Substitutions in a minibinder against a thioesterase superfamily protein

The target is a thioesterase superfamily protein from Pseudomonadota.

Target sequence: MFQNQRQIQIEWGDCDPADIVFYPRYFAFFDASTGALFEAMGYSLRDIRGQANQVGFPMIDTRSQFYKPSKYGDIVLIESQITEVGDASFDIKHRLFNDEQLAVVCSEKRVWAGLNEQGELKAQVIPDDIRQRMLA

Starting minibinder: QIPKKYLEISIKIEIIGSDKDVDDVDGRLFLLRVRIIISRFDGDDVTSGTKDFYIDVPGALRVHSILPISDKVSPFGISFQNQ

Backbone model:
Amino acid sequence: MFQNQRQIQIEWGDCDPADIVFYPRYFAFFDASTGALFEAMGYSLRDIRGQANQVGFPMIDTRSQFYKPSKYGDIVLIESQITEVGDASFDIKHRLFNDEQLAVVCSEKRVWAGLNEQGELKAQVIPDDIRQRMLA
Amino acid sequence: QIPKKYLEISIKIEIIGSDKDVDDVDGRLFLLRVRIIISRFDGDDVTSGTKDFYIDVPGALRVHSILPISDKVSPFGISFQNQ
Repeated sequence: MFQNQRQIQIEWGDCDPADIVFYPRYFAFFDASTGALFEAMGYSLRDIRGQANQVGFPMIDTRSQFYKPSKYGDIVLIESQITEVGDASFDIKHRLFNDEQLAVVCSEKRVWAGLNEQGELKAQVIPDDIRQRMLA
Repeated sequence: QIPKKYLEISIKIEIIGSDKDVDDVDGRLFLLRVRIIISRFDGDDVTSGTKDFYIDVPGALRVHSILPISDKVSPFGISFQNQ
């Protein structure tokens, strides 16, 4: 299934007073990596959200396992891969490497979502073209 | 590759309400239950704690706004807070 990778340099603002990454930043890194995954598939997040009644793909479940801290100035590699594709949901696995060692692993579930005629937020079937790119 | 001792942080998000009178989803407030589960693994031994947060967030800020903003939680030194 589709995969992407990107590097991040850990900035001063990512860290707590112990000079290690403040944990919510990892979830923000992974959210940005999911966005980069879609850009690599050829889909702009702006264009997706610009379509009528589309909200995007909110995260509903994420789980990260933290093996090794990262510090200010570290350069980390995030590998992201789609691992499951349901009717309206899809799963992504993120692996964060520091100095070539696995430091954090994350699994998340996203839902393709939009508004129905009554203005209610509902899960929507993933468009076929996007589904085929996810499965590549 | 997986160490014997590590921490897991799980975040589960459920939308439990919204202001449907606002047509623009980016300005609409969504009431979220954010459930945070922190587990400490030590080989086969697991200890866990759970905390729920209830927050209203605009649709435009949904993903970034629902992450916990507690300075008392770190994967390498975590404390649980009871409500």

All structures and binding changes here are computed predictions, not lab measurements.

The first variant, Gly77Tyr, scores above the starting design. Gly77, in the binder's helix, has no lasting target contact, whereas the tyrosine rests against target Ile20. The binder also shifts, and its Phe76 meets target Tyr67, so the gain may reflect both added surface and repositioning. This variant becomes the running best.

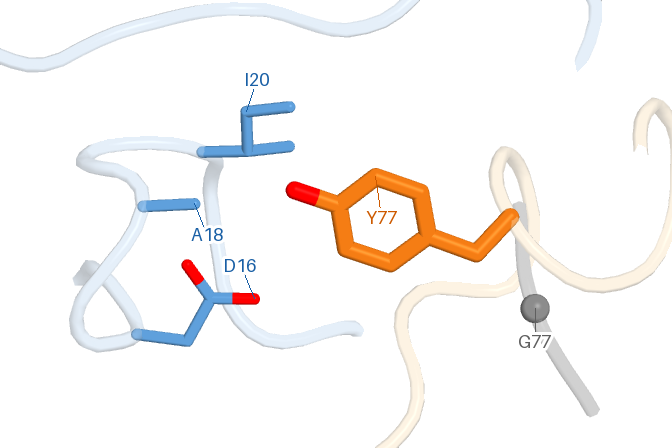
Gly77Tyr is shown with the old residue in gray, the new one in orange, and target Asp16, Ala18 and Ile20 in blue. The close-ups each come from a single predicted structure, whose polar contacts are dashed; the discussion ignores those that don't recur across predictions.

Glu8Tyr scores far below the running best. On the binder's first strand, Glu8 lies against target Arg63 and Gln65, forming a salt bridge with the former and a hydrogen bond with the latter. Tyrosine removes the charge and adds bulk, but this variant cannot be placed reliably on the target, so the cause is uncertain.

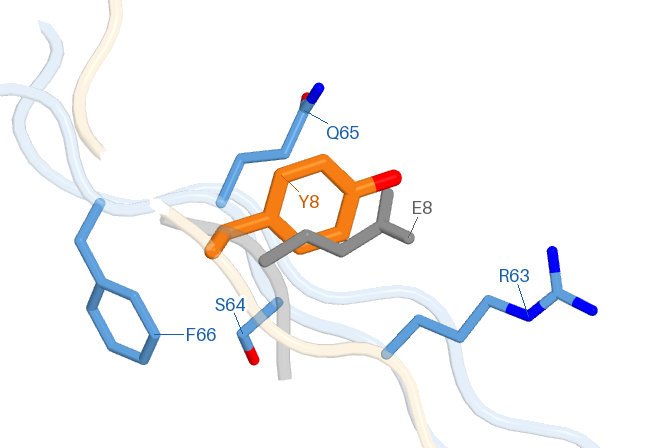
Glu8Tyr is shown with target Arg63, Ser64, Gln65 and Phe66.

With Ile13Ala, further along that strand, predicted affinity is lower. Alanine keeps the backbone hydrogen bond to target Ile60 but loses isoleucine's contact with target Met59, and the binder moves. Backbone pairing here seems to benefit from a side chain large enough to pack.

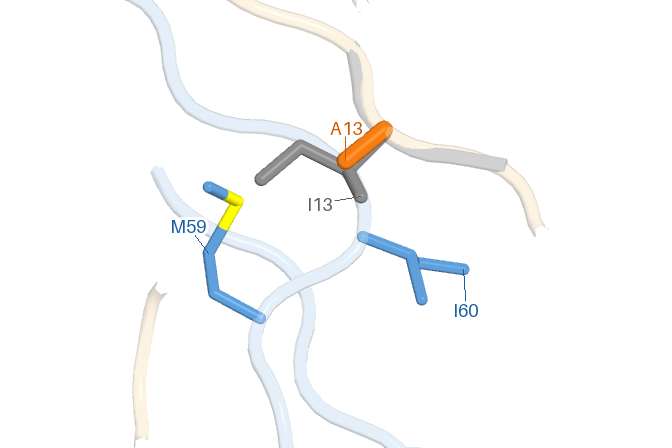
Ile13Ala is shown beside target Met59 and Ile60.

Glu8Lys is predicted to bind much more weakly than the running best. It yields no trustworthy model of the complex. Putting a positive charge where glutamate paired with target Arg63 is a plausible cause, though the tyrosine result suggests that losing glutamate is costly even without repulsion.

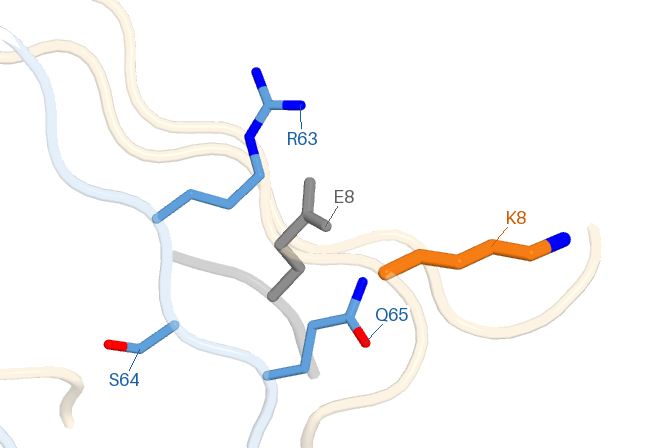
Glu8Lys is overlaid on the earlier design's pose, with target Arg63, Ser64 and Gln65.

Lys12Met also scores far below the running best. Lys12, on the first strand, only grazes target Ile60 and Asp61, and the methionine variant has no dependable placement. These contacts do not explain so large a drop, although the lysine's salt bridge to target Asp61 in the starting design hints that charge matters.

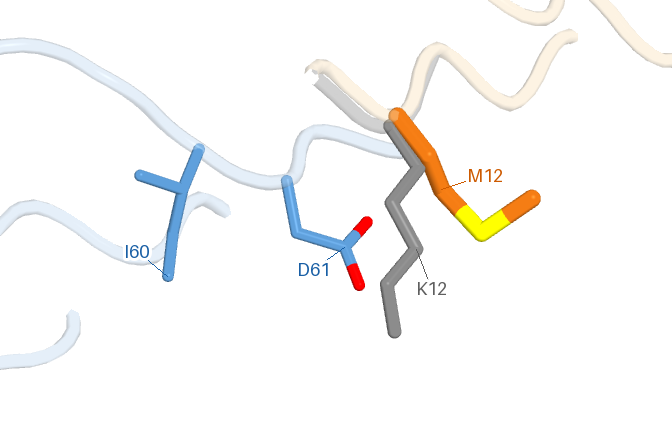
Lys12Met is shown near target Ile60 and Asp61.

For Ser70Leu, in the binder's helix, predicted affinity is much higher. Serine merely brushes target Phe22 and Tyr23, while leucine settles against Phe27 and Ala28 on a target helix. This nonpolar patch probably suits leucine better than a small hydroxyl group. The binder repositions too, bringing its Leu7 against target Tyr23 and its Ile15 against target Pro58. The running best is now Ser70Leu/Gly77Tyr.

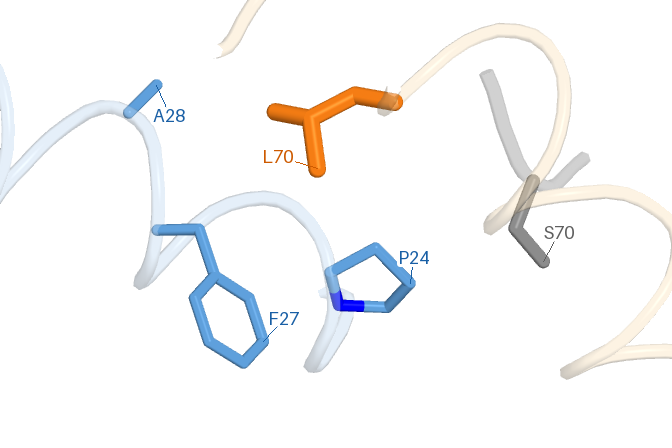
Ser70Leu is shown with target Pro24, Phe27 and Ala28, with the old binder overlaid on the new pose.

Ile13Val scores about level with the running best and is not kept. Valine retains the packing and backbone hydrogen bond with target Ile60 but no longer reaches target Met59. Taken with the alanine result, this suggests that a branched nonpolar side chain is enough here.

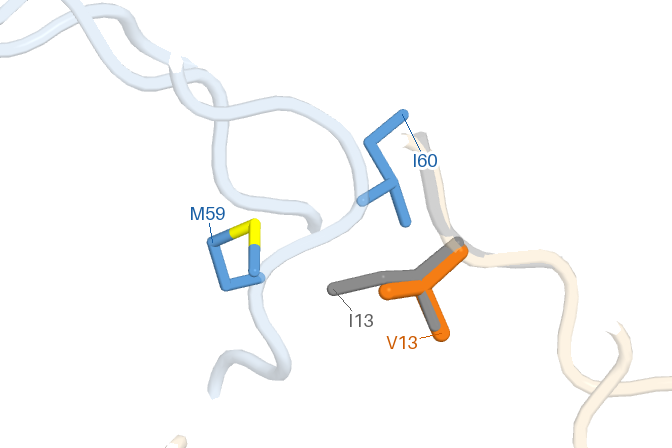
Ile13Val is shown with target Met59 and Ile60.

Predicted affinity is far lower with Ile11His, on the first strand. Both residues touch target Phe27 and Thr62 and pair with the Thr62 backbone, so the local contacts do not explain the result. A polar ring may be a poorer partner for that phenylalanine. Contacts also rearrange along the strand, with binder Glu8 losing its packing against target Arg63.

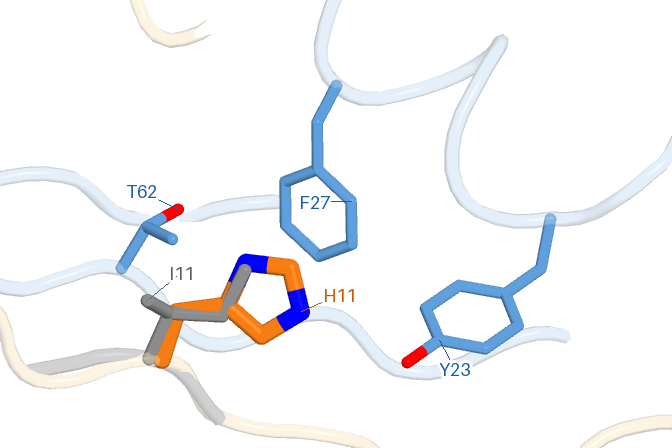
Ile11His is shown among target Tyr23, Phe27 and Thr62.

Ile66Arg, in the binder's helix, is predicted to bind far more weakly. Isoleucine sits against target Phe27, Asp31 and Met59. Arginine gains salt bridges to target Asp31 and Glu108, but gives up Phe27 and approaches the positively charged target Arg110. The new ion pairs apparently cannot make up for the lost hydrophobic contact and nearby like charge.

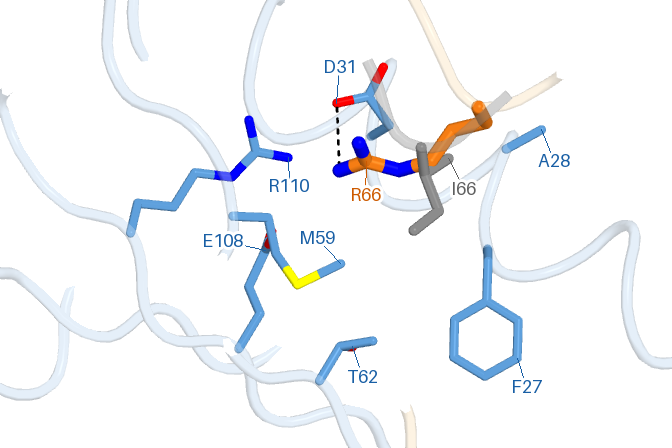
Ile66Arg is shown with target residues including Phe27, Asp31, Met59, Glu108 and Arg110.

Asp26Glu leaves predicted affinity essentially unchanged. Either acid forms a salt bridge to target Arg49 from this binder loop, which seems able to accommodate the extra length. The running best keeps Asp26.

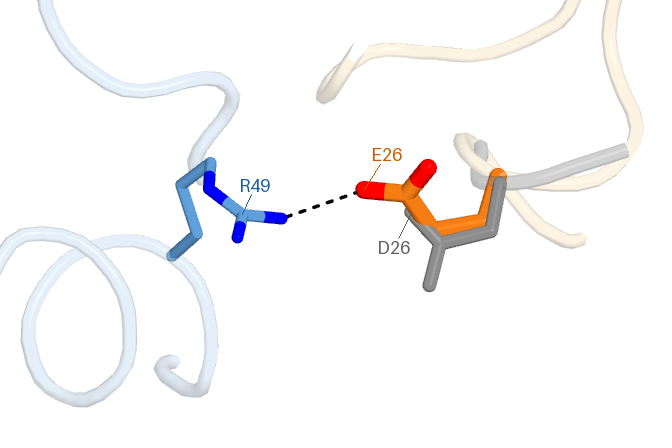
Asp26Glu is shown beside target Arg49.

Leu70Gly scores far below the running best. Leucine's contacts with target Phe27 and Ala28 disappear, glycine makes no stable ones, and the binder shifts. Glycine may also loosen the helix, but missing hydrophobic bulk would account for both serine and glycine trailing leucine.

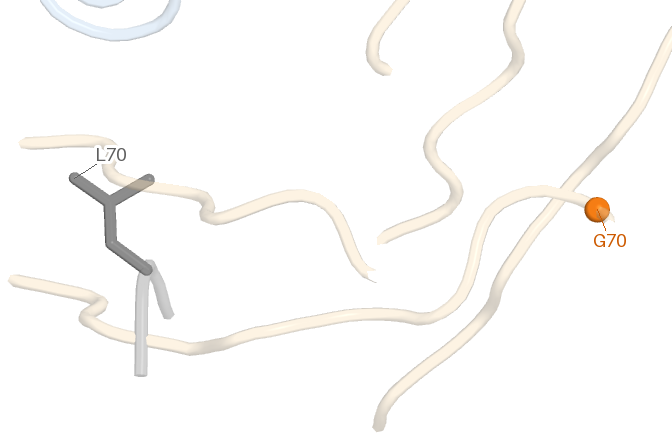
Leu70Gly is shown with the old binder overlaid on the new pose and no target residue close enough to draw.

With Tyr6Ile, early in the first strand, predicted affinity is much lower. Tyrosine lies against target Gln65 and Tyr67. Isoleucine keeps Tyr67 but trades Gln65 for packing and a backbone hydrogen bond with target Phe66. As the binder moves, its Ile2, Leu7 and Ile15 lose contacts, suggesting that the flat ring helps seat the whole strand.

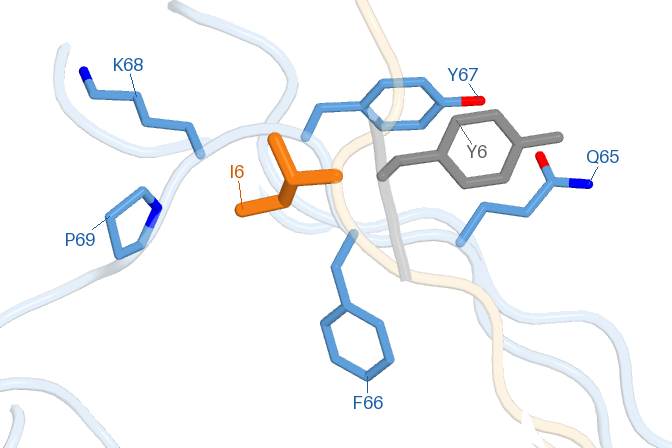
Tyr6Ile is shown along the target segment from Gln65 to Pro69.

Glu8Asp is predicted to bind much more weakly. In the running best, glutamate lies against target Arg63 and Gln65 and hydrogen-bonds to Gln65. Aspartate forms a salt bridge with Arg63 but loses those other interactions, and the binder shifts. Negative charge alone therefore seems insufficient, and all three substitutions here fit a preference for glutamate's combination of reach and chemistry.

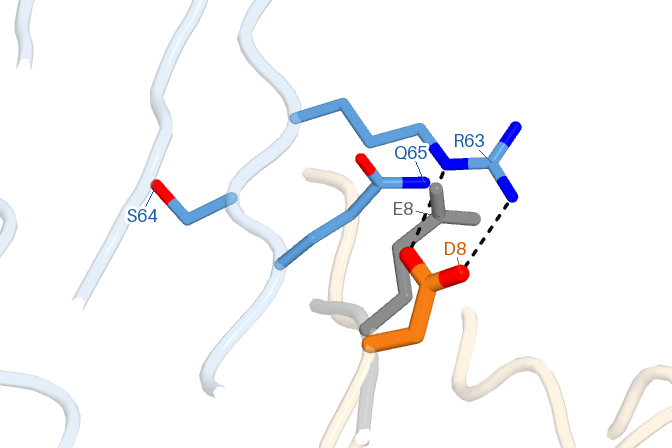
Glu8Asp is shown with target Arg63, Ser64 and Gln65.

Ile9Tyr, at the next strand position, scores far below the running best. Tyrosine preserves the backbone bond to target Ser64 and the contact with target Phe66, but touches target Tyr23 instead of Phe27. The larger ring may displace the strand, since binder Tyr6, Leu7 and Glu8 all lose packing.

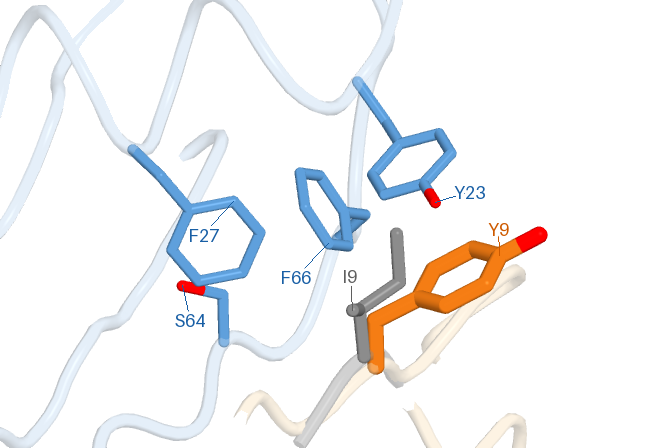
Ile9Tyr is shown among target Tyr23, Phe27, Ser64 and Phe66.

Val63Asn, in the loop before the binder's helix, is predicted to bind more tightly. Valine only skims target Pro58. Asparagine hydrogen-bonds to the backbone of target Phe57, and its own backbone bonds to target Arg110, a role binder His64 gives up. His64 now hydrogen-bonds to target Asp31, and binder Arg62 to the backbone of target Val55. This polar network probably explains the gain, and Asn63 joins the running best.

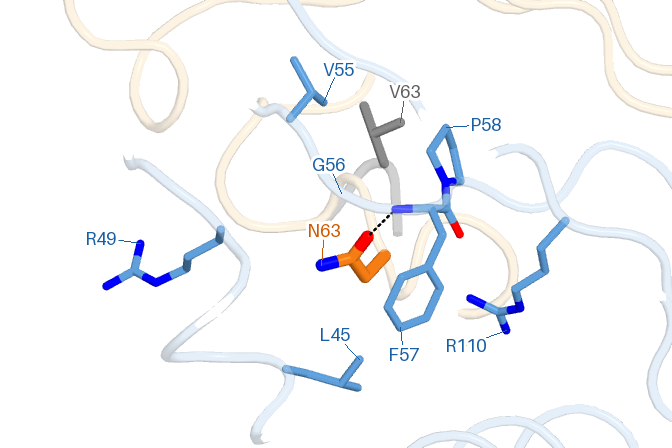
Val63Asn is shown with target residues including Val55, Phe57, Pro58 and Arg110, with the old binder overlaid on the new pose.

Lys20His scores about the same as the running best and is not carried forward. The loop lysine forms a salt bridge with target Glu120, while histidine makes only glancing contact with target Gly119 and Glu120. That ion pair appears to contribute little.

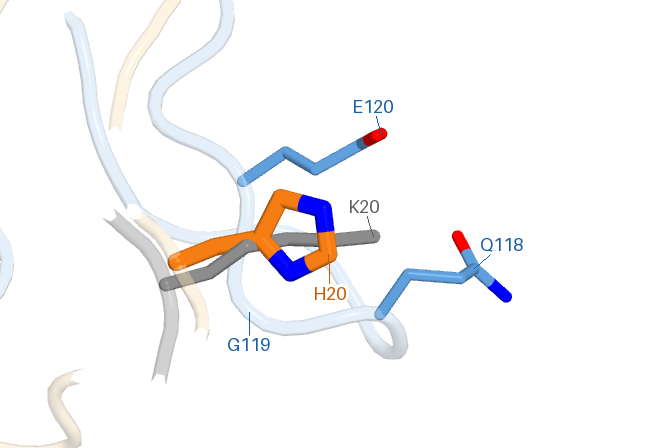
Lys20His is shown near target Gln118, Gly119 and Glu120.

The best design overall is Val63Asn/Ser70Leu/Gly77Tyr, which scores far above the start and has a confidently predicted interface.

Final sequence: QIPKKYLEISIKIEIIGSDKDVDDVDGRLFLLRVRIIISRFDGDDVTSGTKDFYIDVPGALRNHSILPILDKVSPFYISFQNQ

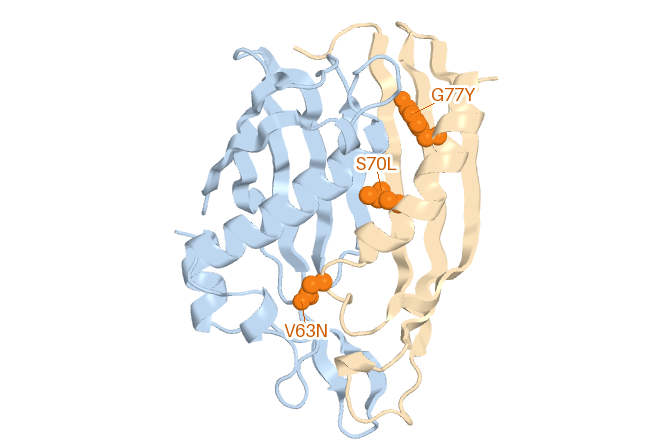
The final complex is shown with the target in pale blue, the binder in pale orange and the side chains that differ from the start as orange spheres.

Against this target, the predictions favor a binder strand that pairs with the backbone of target Ile60, Thr62, Ser64 and Phe66. On that binder strand they favor isoleucine at 9 and 11 against target Phe27, isoleucine or valine at 13, tyrosine at 6, glutamate at 8 reaching target Arg63 and Gln65, and lysine at 12 near target Asp61.

In the binder's helix, they favor nonpolar Ile66 and Leu70 around target Phe27, plus Tyr77, which in the final model lies against target Phe22, Tyr23 and Pro24. The preceding binder loop does better with a hydrogen-bonding asparagine at 63, while binder positions 20 and 26 tolerate the substitutions tried. The predictions argue against polar rings or arginine at binder positions facing target Phe27, very small residues at 13 or 70, and replacing Tyr6, Glu8 or Lys12.